Mutating a minibinder against a sulfite reductase hemoprotein

The surface covered by the binder consisted of one face of a short target helix, the acidic loop leading into it and the nearby N-terminus. The target was a sequence from the sulfite reductase [NADPH] hemoprotein beta-component of Rhodobacterales, and the binder was an 86-residue helical miniprotein. All structures and binding outcomes here were computed predictions, not laboratory measurements.

Target sequence: MPKAFTPKIVTANDLLKGDVIYQTLDGWSRDLADAEVLTDEAHADLRLIEGSQQANSVVGVYLADTQVIDGLPTTTHFRESFRAKGPSNYNHGKQEVA

Starting binder: SREARRRALVRRFLRYERILLEIKKEIKKKGVAPQIKKVHDMYMEYFAEYRVVIKKRDEKGLKSLAAFLKSGSVERSFKLISKANQ

Binder helix 2 initially ran from target I49, past L46 and A42, to M1 and P2, while helix 4 lay against target H43, L46 and E50. Each mutant was made from the running best, at first the starting design, and compared with it. Residues below are the binder's unless assigned to the target.

R76E, in helix 4, scored far below the starting design. The arginine had rested on target L25 and formed a salt bridge with target E36, whereas the mutant could not be placed reliably. Reversing the charge probably removed an anchor that this version of the binder needed.

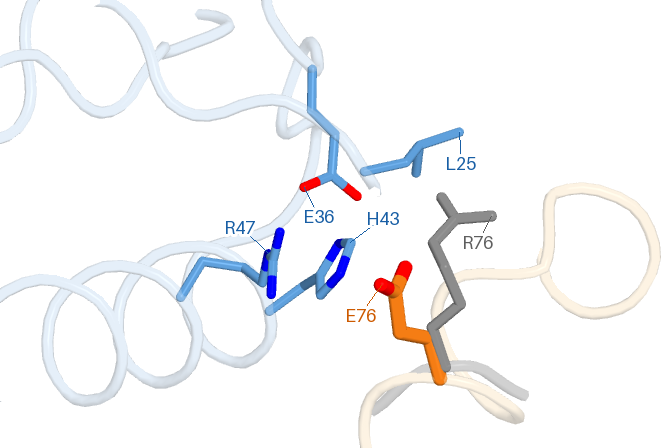
R76E beside target L25, E36, H43 and R47, with the old side chain gray, the new one orange and target residues blue. Throughout, dashed lines are the polar contacts of just the one model drawn; a bond that most other predictions lack is treated as absent in the text.

Y46F, E49G and R76P together were computed to be highly unfavorable, and left the binding mode uncertain. In helix 2, Y46 had hydrogen-bonded to the backbone of target E41 and A42, and E49 to that of target M1. Phenylalanine lacks the hydroxyl, glycine has no side chain and proline disrupts helices, so any of the three could have been responsible.

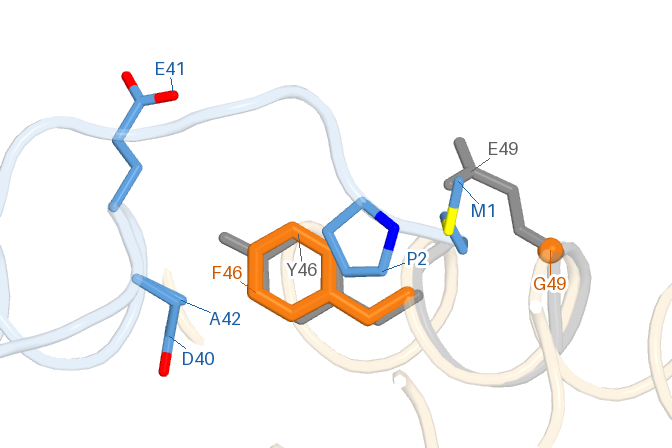
Y46F and E49G, overlaid on the earlier pose, near target M1, P2, D40, E41 and A42.

With F68Y, in helix 3, the modelled interaction became stronger. Phenylalanine had only grazed target D40, but tyrosine hydrogen-bonded to it and lay against both D40 and P2. The added hydroxyl apparently gave the carboxylate a partner while the ring covered the proline. This mutant became the running best.

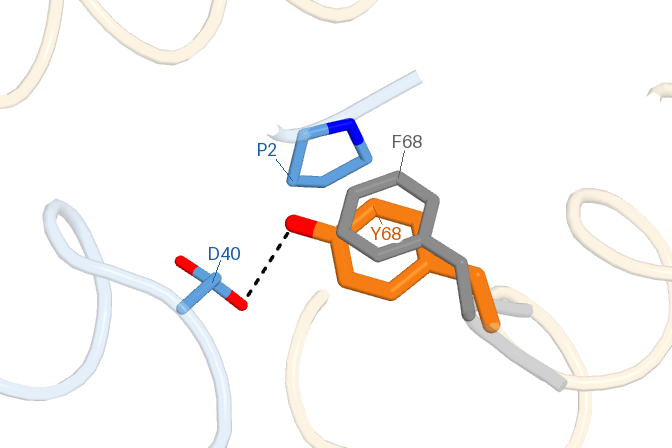
F68Y beside target P2 and D40.

The combination of Y46M, R76K and I81L scored well below the running best. K76 kept the salt bridge to target E36, and L81, in helix 4, still touched target L46. Methionine, however, retained only target P2 among the tyrosine's partners, losing M1, D40, E41 and A42. That made Y46M the likeliest cause, although it was not tested alone.

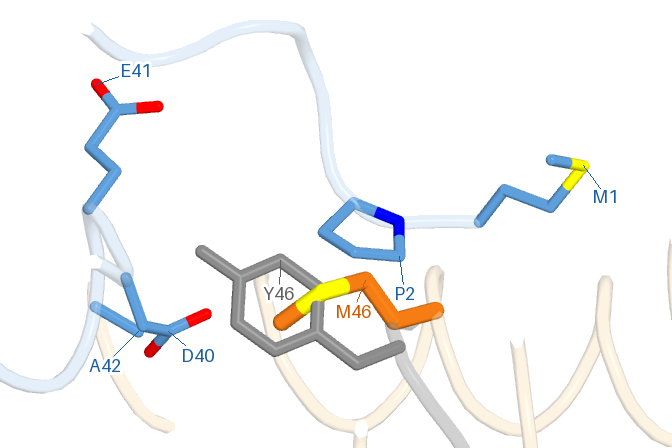
Y46M with target M1, P2, D40, E41 and A42.

When Y46R, E49R and R76E were introduced together, the modelled interaction weakened sharply. No dependable arrangement was found. The mutant exchanged two residues that gripped the target's N-terminus for positive ones and repeated the earlier charge reversal at 76, so the individual effects could not be separated.

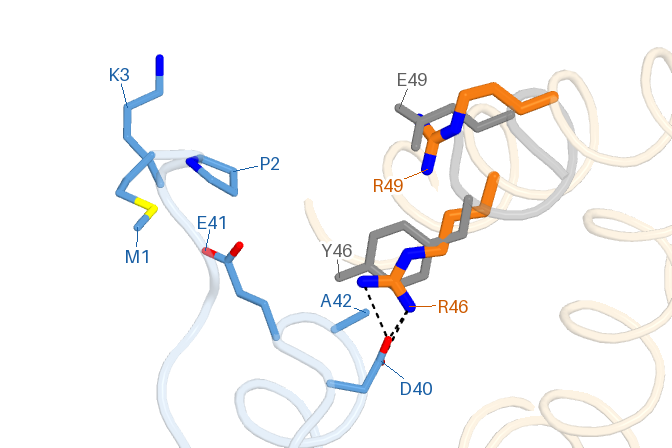
Y46R and E49R near target M1, P2, K3, D40, E41 and A42.

A mutant carrying Y50I, Y68N and S77Q also scored far lower, with its position on the target unresolved. Y50, in helix 2, had covered target M1 and P2, while S77, in helix 4, had only brushed target H43 and L46. Losing two rings around the target's P2 was a plausible explanation, and asparagine may have been too short to reach its D40.

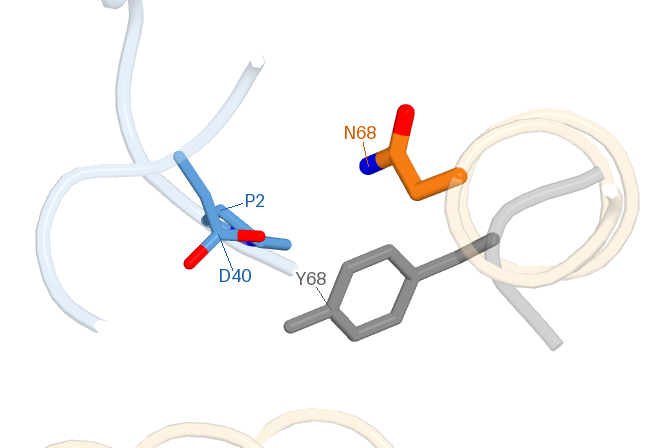
Y68N, superimposed on the earlier pose, with target P2 and D40.

Y50R, S77W and L80N were jointly computed to be very unfavorable. L80, in helix 4, had lain against target L46 and E50, and a polar asparagine would be a poor cover for that leucine. The mutant also lost the ring at 50 and placed a bulky one at 77, but without a trustworthy complex these remained conjectures.

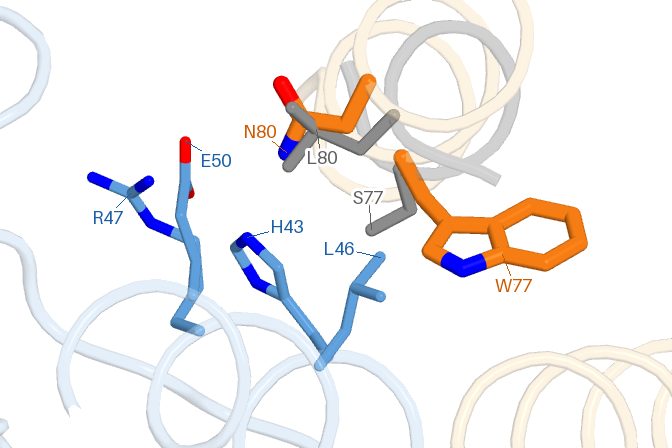
L80N and S77W, laid onto the earlier pose, beside target H43, L46, R47 and E50.

The modelled interaction was much weaker with K38I, E49V and R76H, and no clear docking emerged. K38, in helix 2, had made only marginal contact with target D45. More probably, the cost came from valine's inability to hydrogen-bond to target M1 through its side chain, or from replacing the partner of target E36 with a mostly neutral histidine.

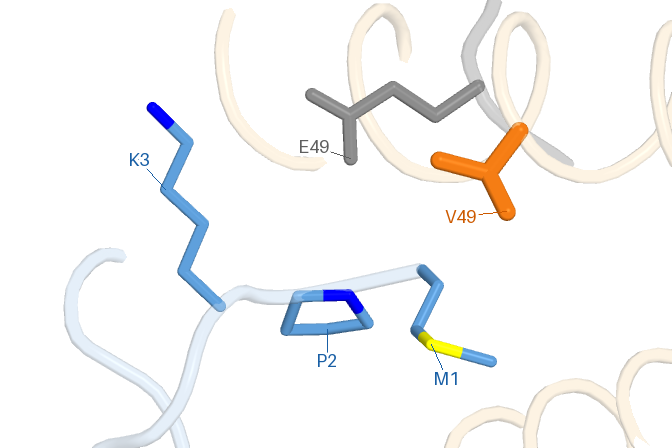
E49V, overlaid on the earlier pose, near target M1, P2 and K3.

Combining V39L, Y43D and Y68L gave a mutant that scored far below the running best and could not be positioned with certainty. In helix 2, V39 had fitted against target A42, D45 and L46, and Y43 against A42. Leucine may have crowded the first site, aspartate brought negative charge toward an acidic patch, and L68 could not hydrogen-bond to target D40.

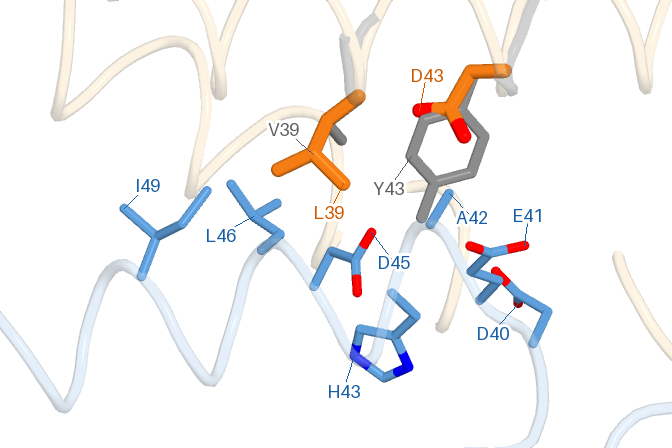
V39L and Y43D, superimposed on the earlier pose, with target D40, E41, A42, H43, D45, L46 and I49.

The set of M42R, E49D and R76E scored above the running best and replaced it. In helix 2, methionine had merely rested against target E41, A42 and D45, whereas arginine formed salt bridges with both acids. D49 kept the hydrogen bond to target M1, and E76 turned from target L25 and E36 to touch H43 and pair with R47. Y43 gained a hydrogen bond to target D40, while Y46 drew away from that residue and A42. R76E had been costly alone, so its effect seemed to depend on context, perhaps on the new anchor at R42, though no single mutation could be credited.

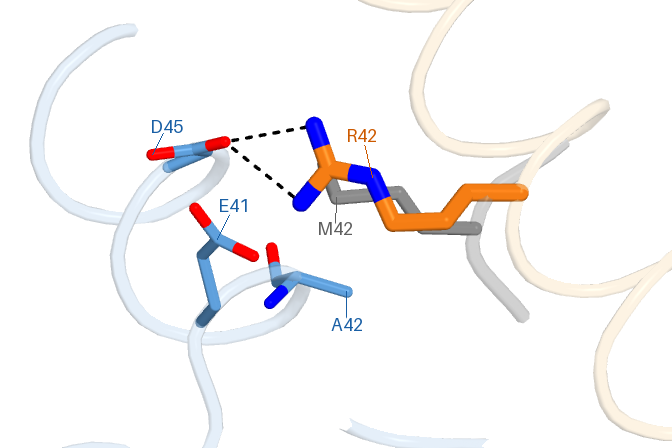
M42R beside target E41, A42 and D45.

Y68E was computed to be strongly unfavorable, and left no well-defined complex. It removed the ring from target P2 and replaced the hydrogen-bond donor facing target D40 with a like charge, which presumably repelled it.

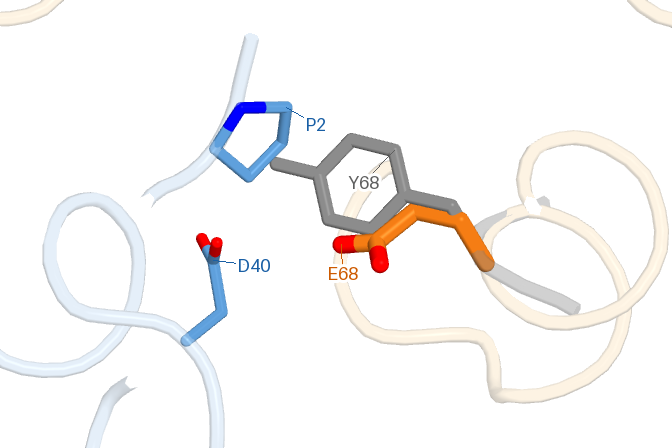
Y68E, laid onto the earlier pose, with target P2 and D40.

Y46E weakened the modelled interaction greatly, and again the placement was unreliable. By this stage the tyrosine lay against target M1 and P2. Glutamate was probably a poor substitute on these nonpolar side chains, especially with target D40 nearby.

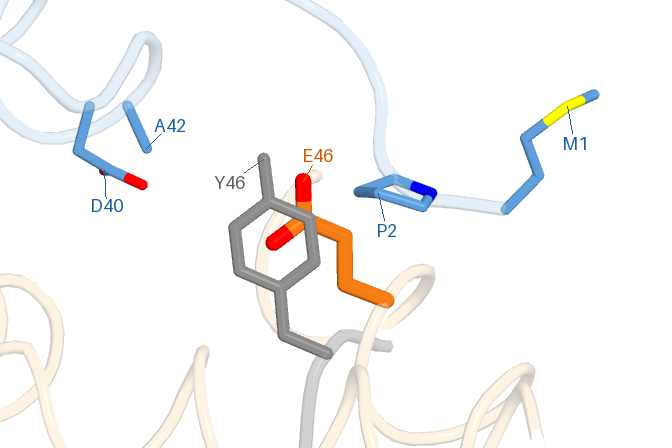
Y46E near target M1, P2, D40 and A42.

Taken together, R42V, E76R and I81M scored far below the running best. R76 regained its salt bridge to target E36 in place of the glutamate's to R47, and M81 still met target L46. Valine, though, lost both salt bridges to target E41 and D45 and scarcely reached A42. This supported an important role for R42 without isolating it.

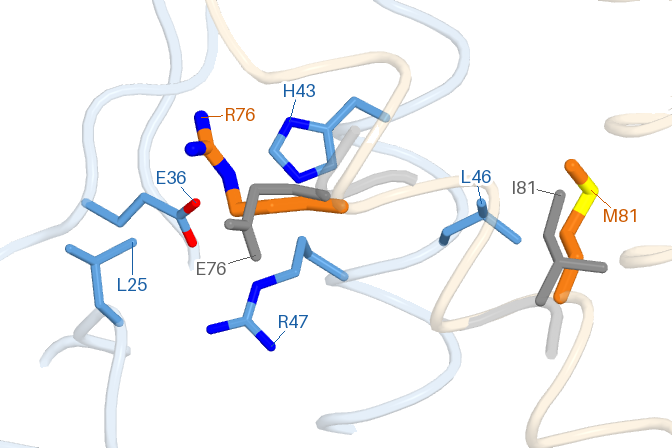
E76R and I81M with target L25, E36, H43, L46 and R47.

E22R, D49E and Y50F were computed to be favorable as a group, and all three were carried forward. Position 22, in helix 1, had no consistent target contact before or after. E49 held target M1 as aspartate had, and F50 covered target M1 and P2 as tyrosine had. The contacts therefore did not explain the gain, but they suggested that the hydroxyl at 50 was dispensable.

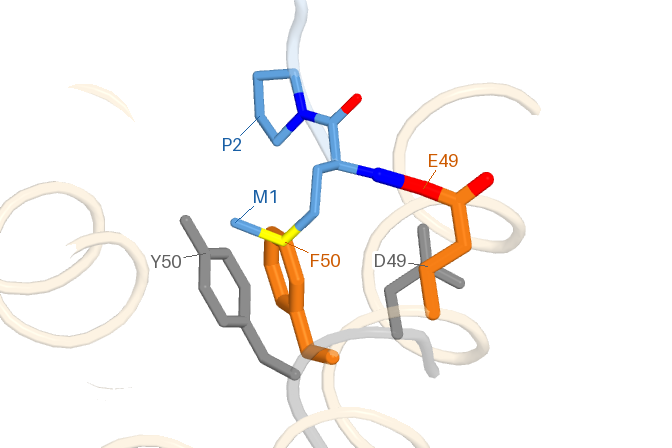
Y50F and D49E beside target M1 and P2.

Y43I made the modelled interaction much weaker. Isoleucine still touched target A42, but R42 lost its contact with that alanine and Y68 lost its hydrogen bond to target D40. A renewed salt bridge between E76 and target R47 did not compensate. The tyrosine may thus have helped to hold its neighbors in position.

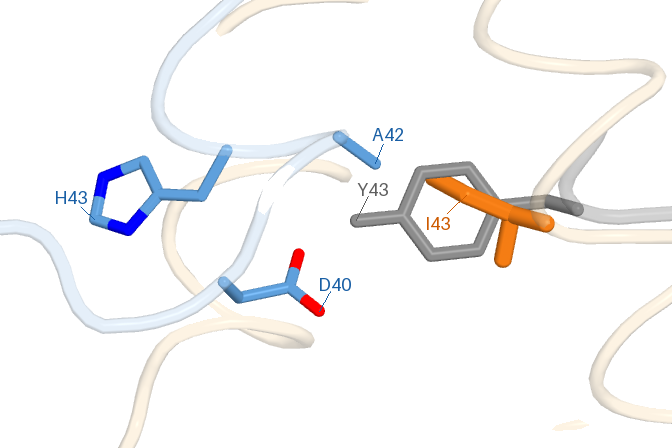
Y43I with target D40, A42 and H43.

Y68K scored far lower than the running best, with no settled binding mode. Although lysine could in principle pair with target D40, it lacked the ring that had lain on target P2, suggesting that a complementary charge was not enough here.

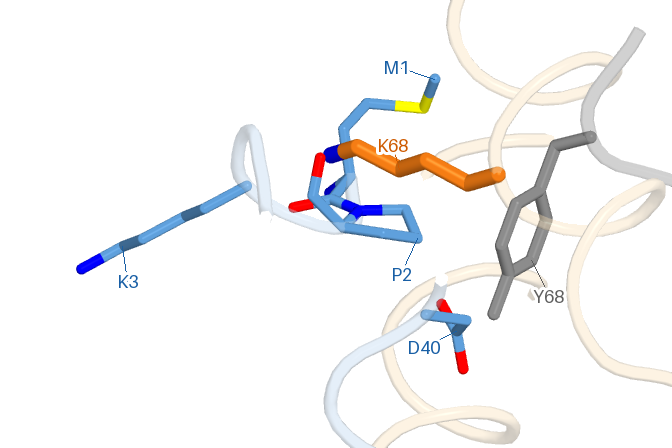
Y68K, overlaid on the earlier pose, near target M1, P2, K3 and D40.

The best design overall carried E22R, M42R, Y50F, F68Y and R76E, with position 49 restored to glutamate. It scored far above the starting design, and its interface was predicted with confidence.

Final binder: SREARRRALVRRFLRYERILLRIKKEIKKKGVAPQIKKVHDRYMEYFAEFRVVIKKRDEKGLKSLAAYLKSGSVEESFKLISKANQ

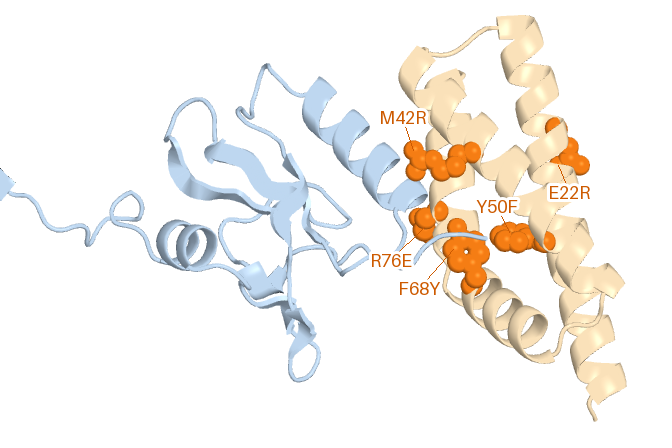
The whole final complex, with the target pale blue, the binder pale orange and side chains that differ from the start as orange spheres.

The predictions favored an aromatic cluster around the target's N-terminus and acidic loop: Y46 and F50 over target M1 and P2, Y68 on target P2 with a hydrogen bond to D40, and Y43 on target A42. Tyrosine at 68 had the clearest support, having outscored phenylalanine, glutamate and lysine in single mutations. The favored designs also kept an acid at 49 hydrogen-bonded to the backbone of target M1, and acquired an arginine at 42 paired with target D45.

Along the target's helix, the favored arrangement covered L46 and I49 with the binder's aliphatic I36, V39, L80 and I81, while K83 paired with target E50, although none of these was tested alone. The predictions argued against giving up the rings at 43, 46 and 68, against placing acids at 46 or 68, and against reversing the charge at 76 without accompanying changes.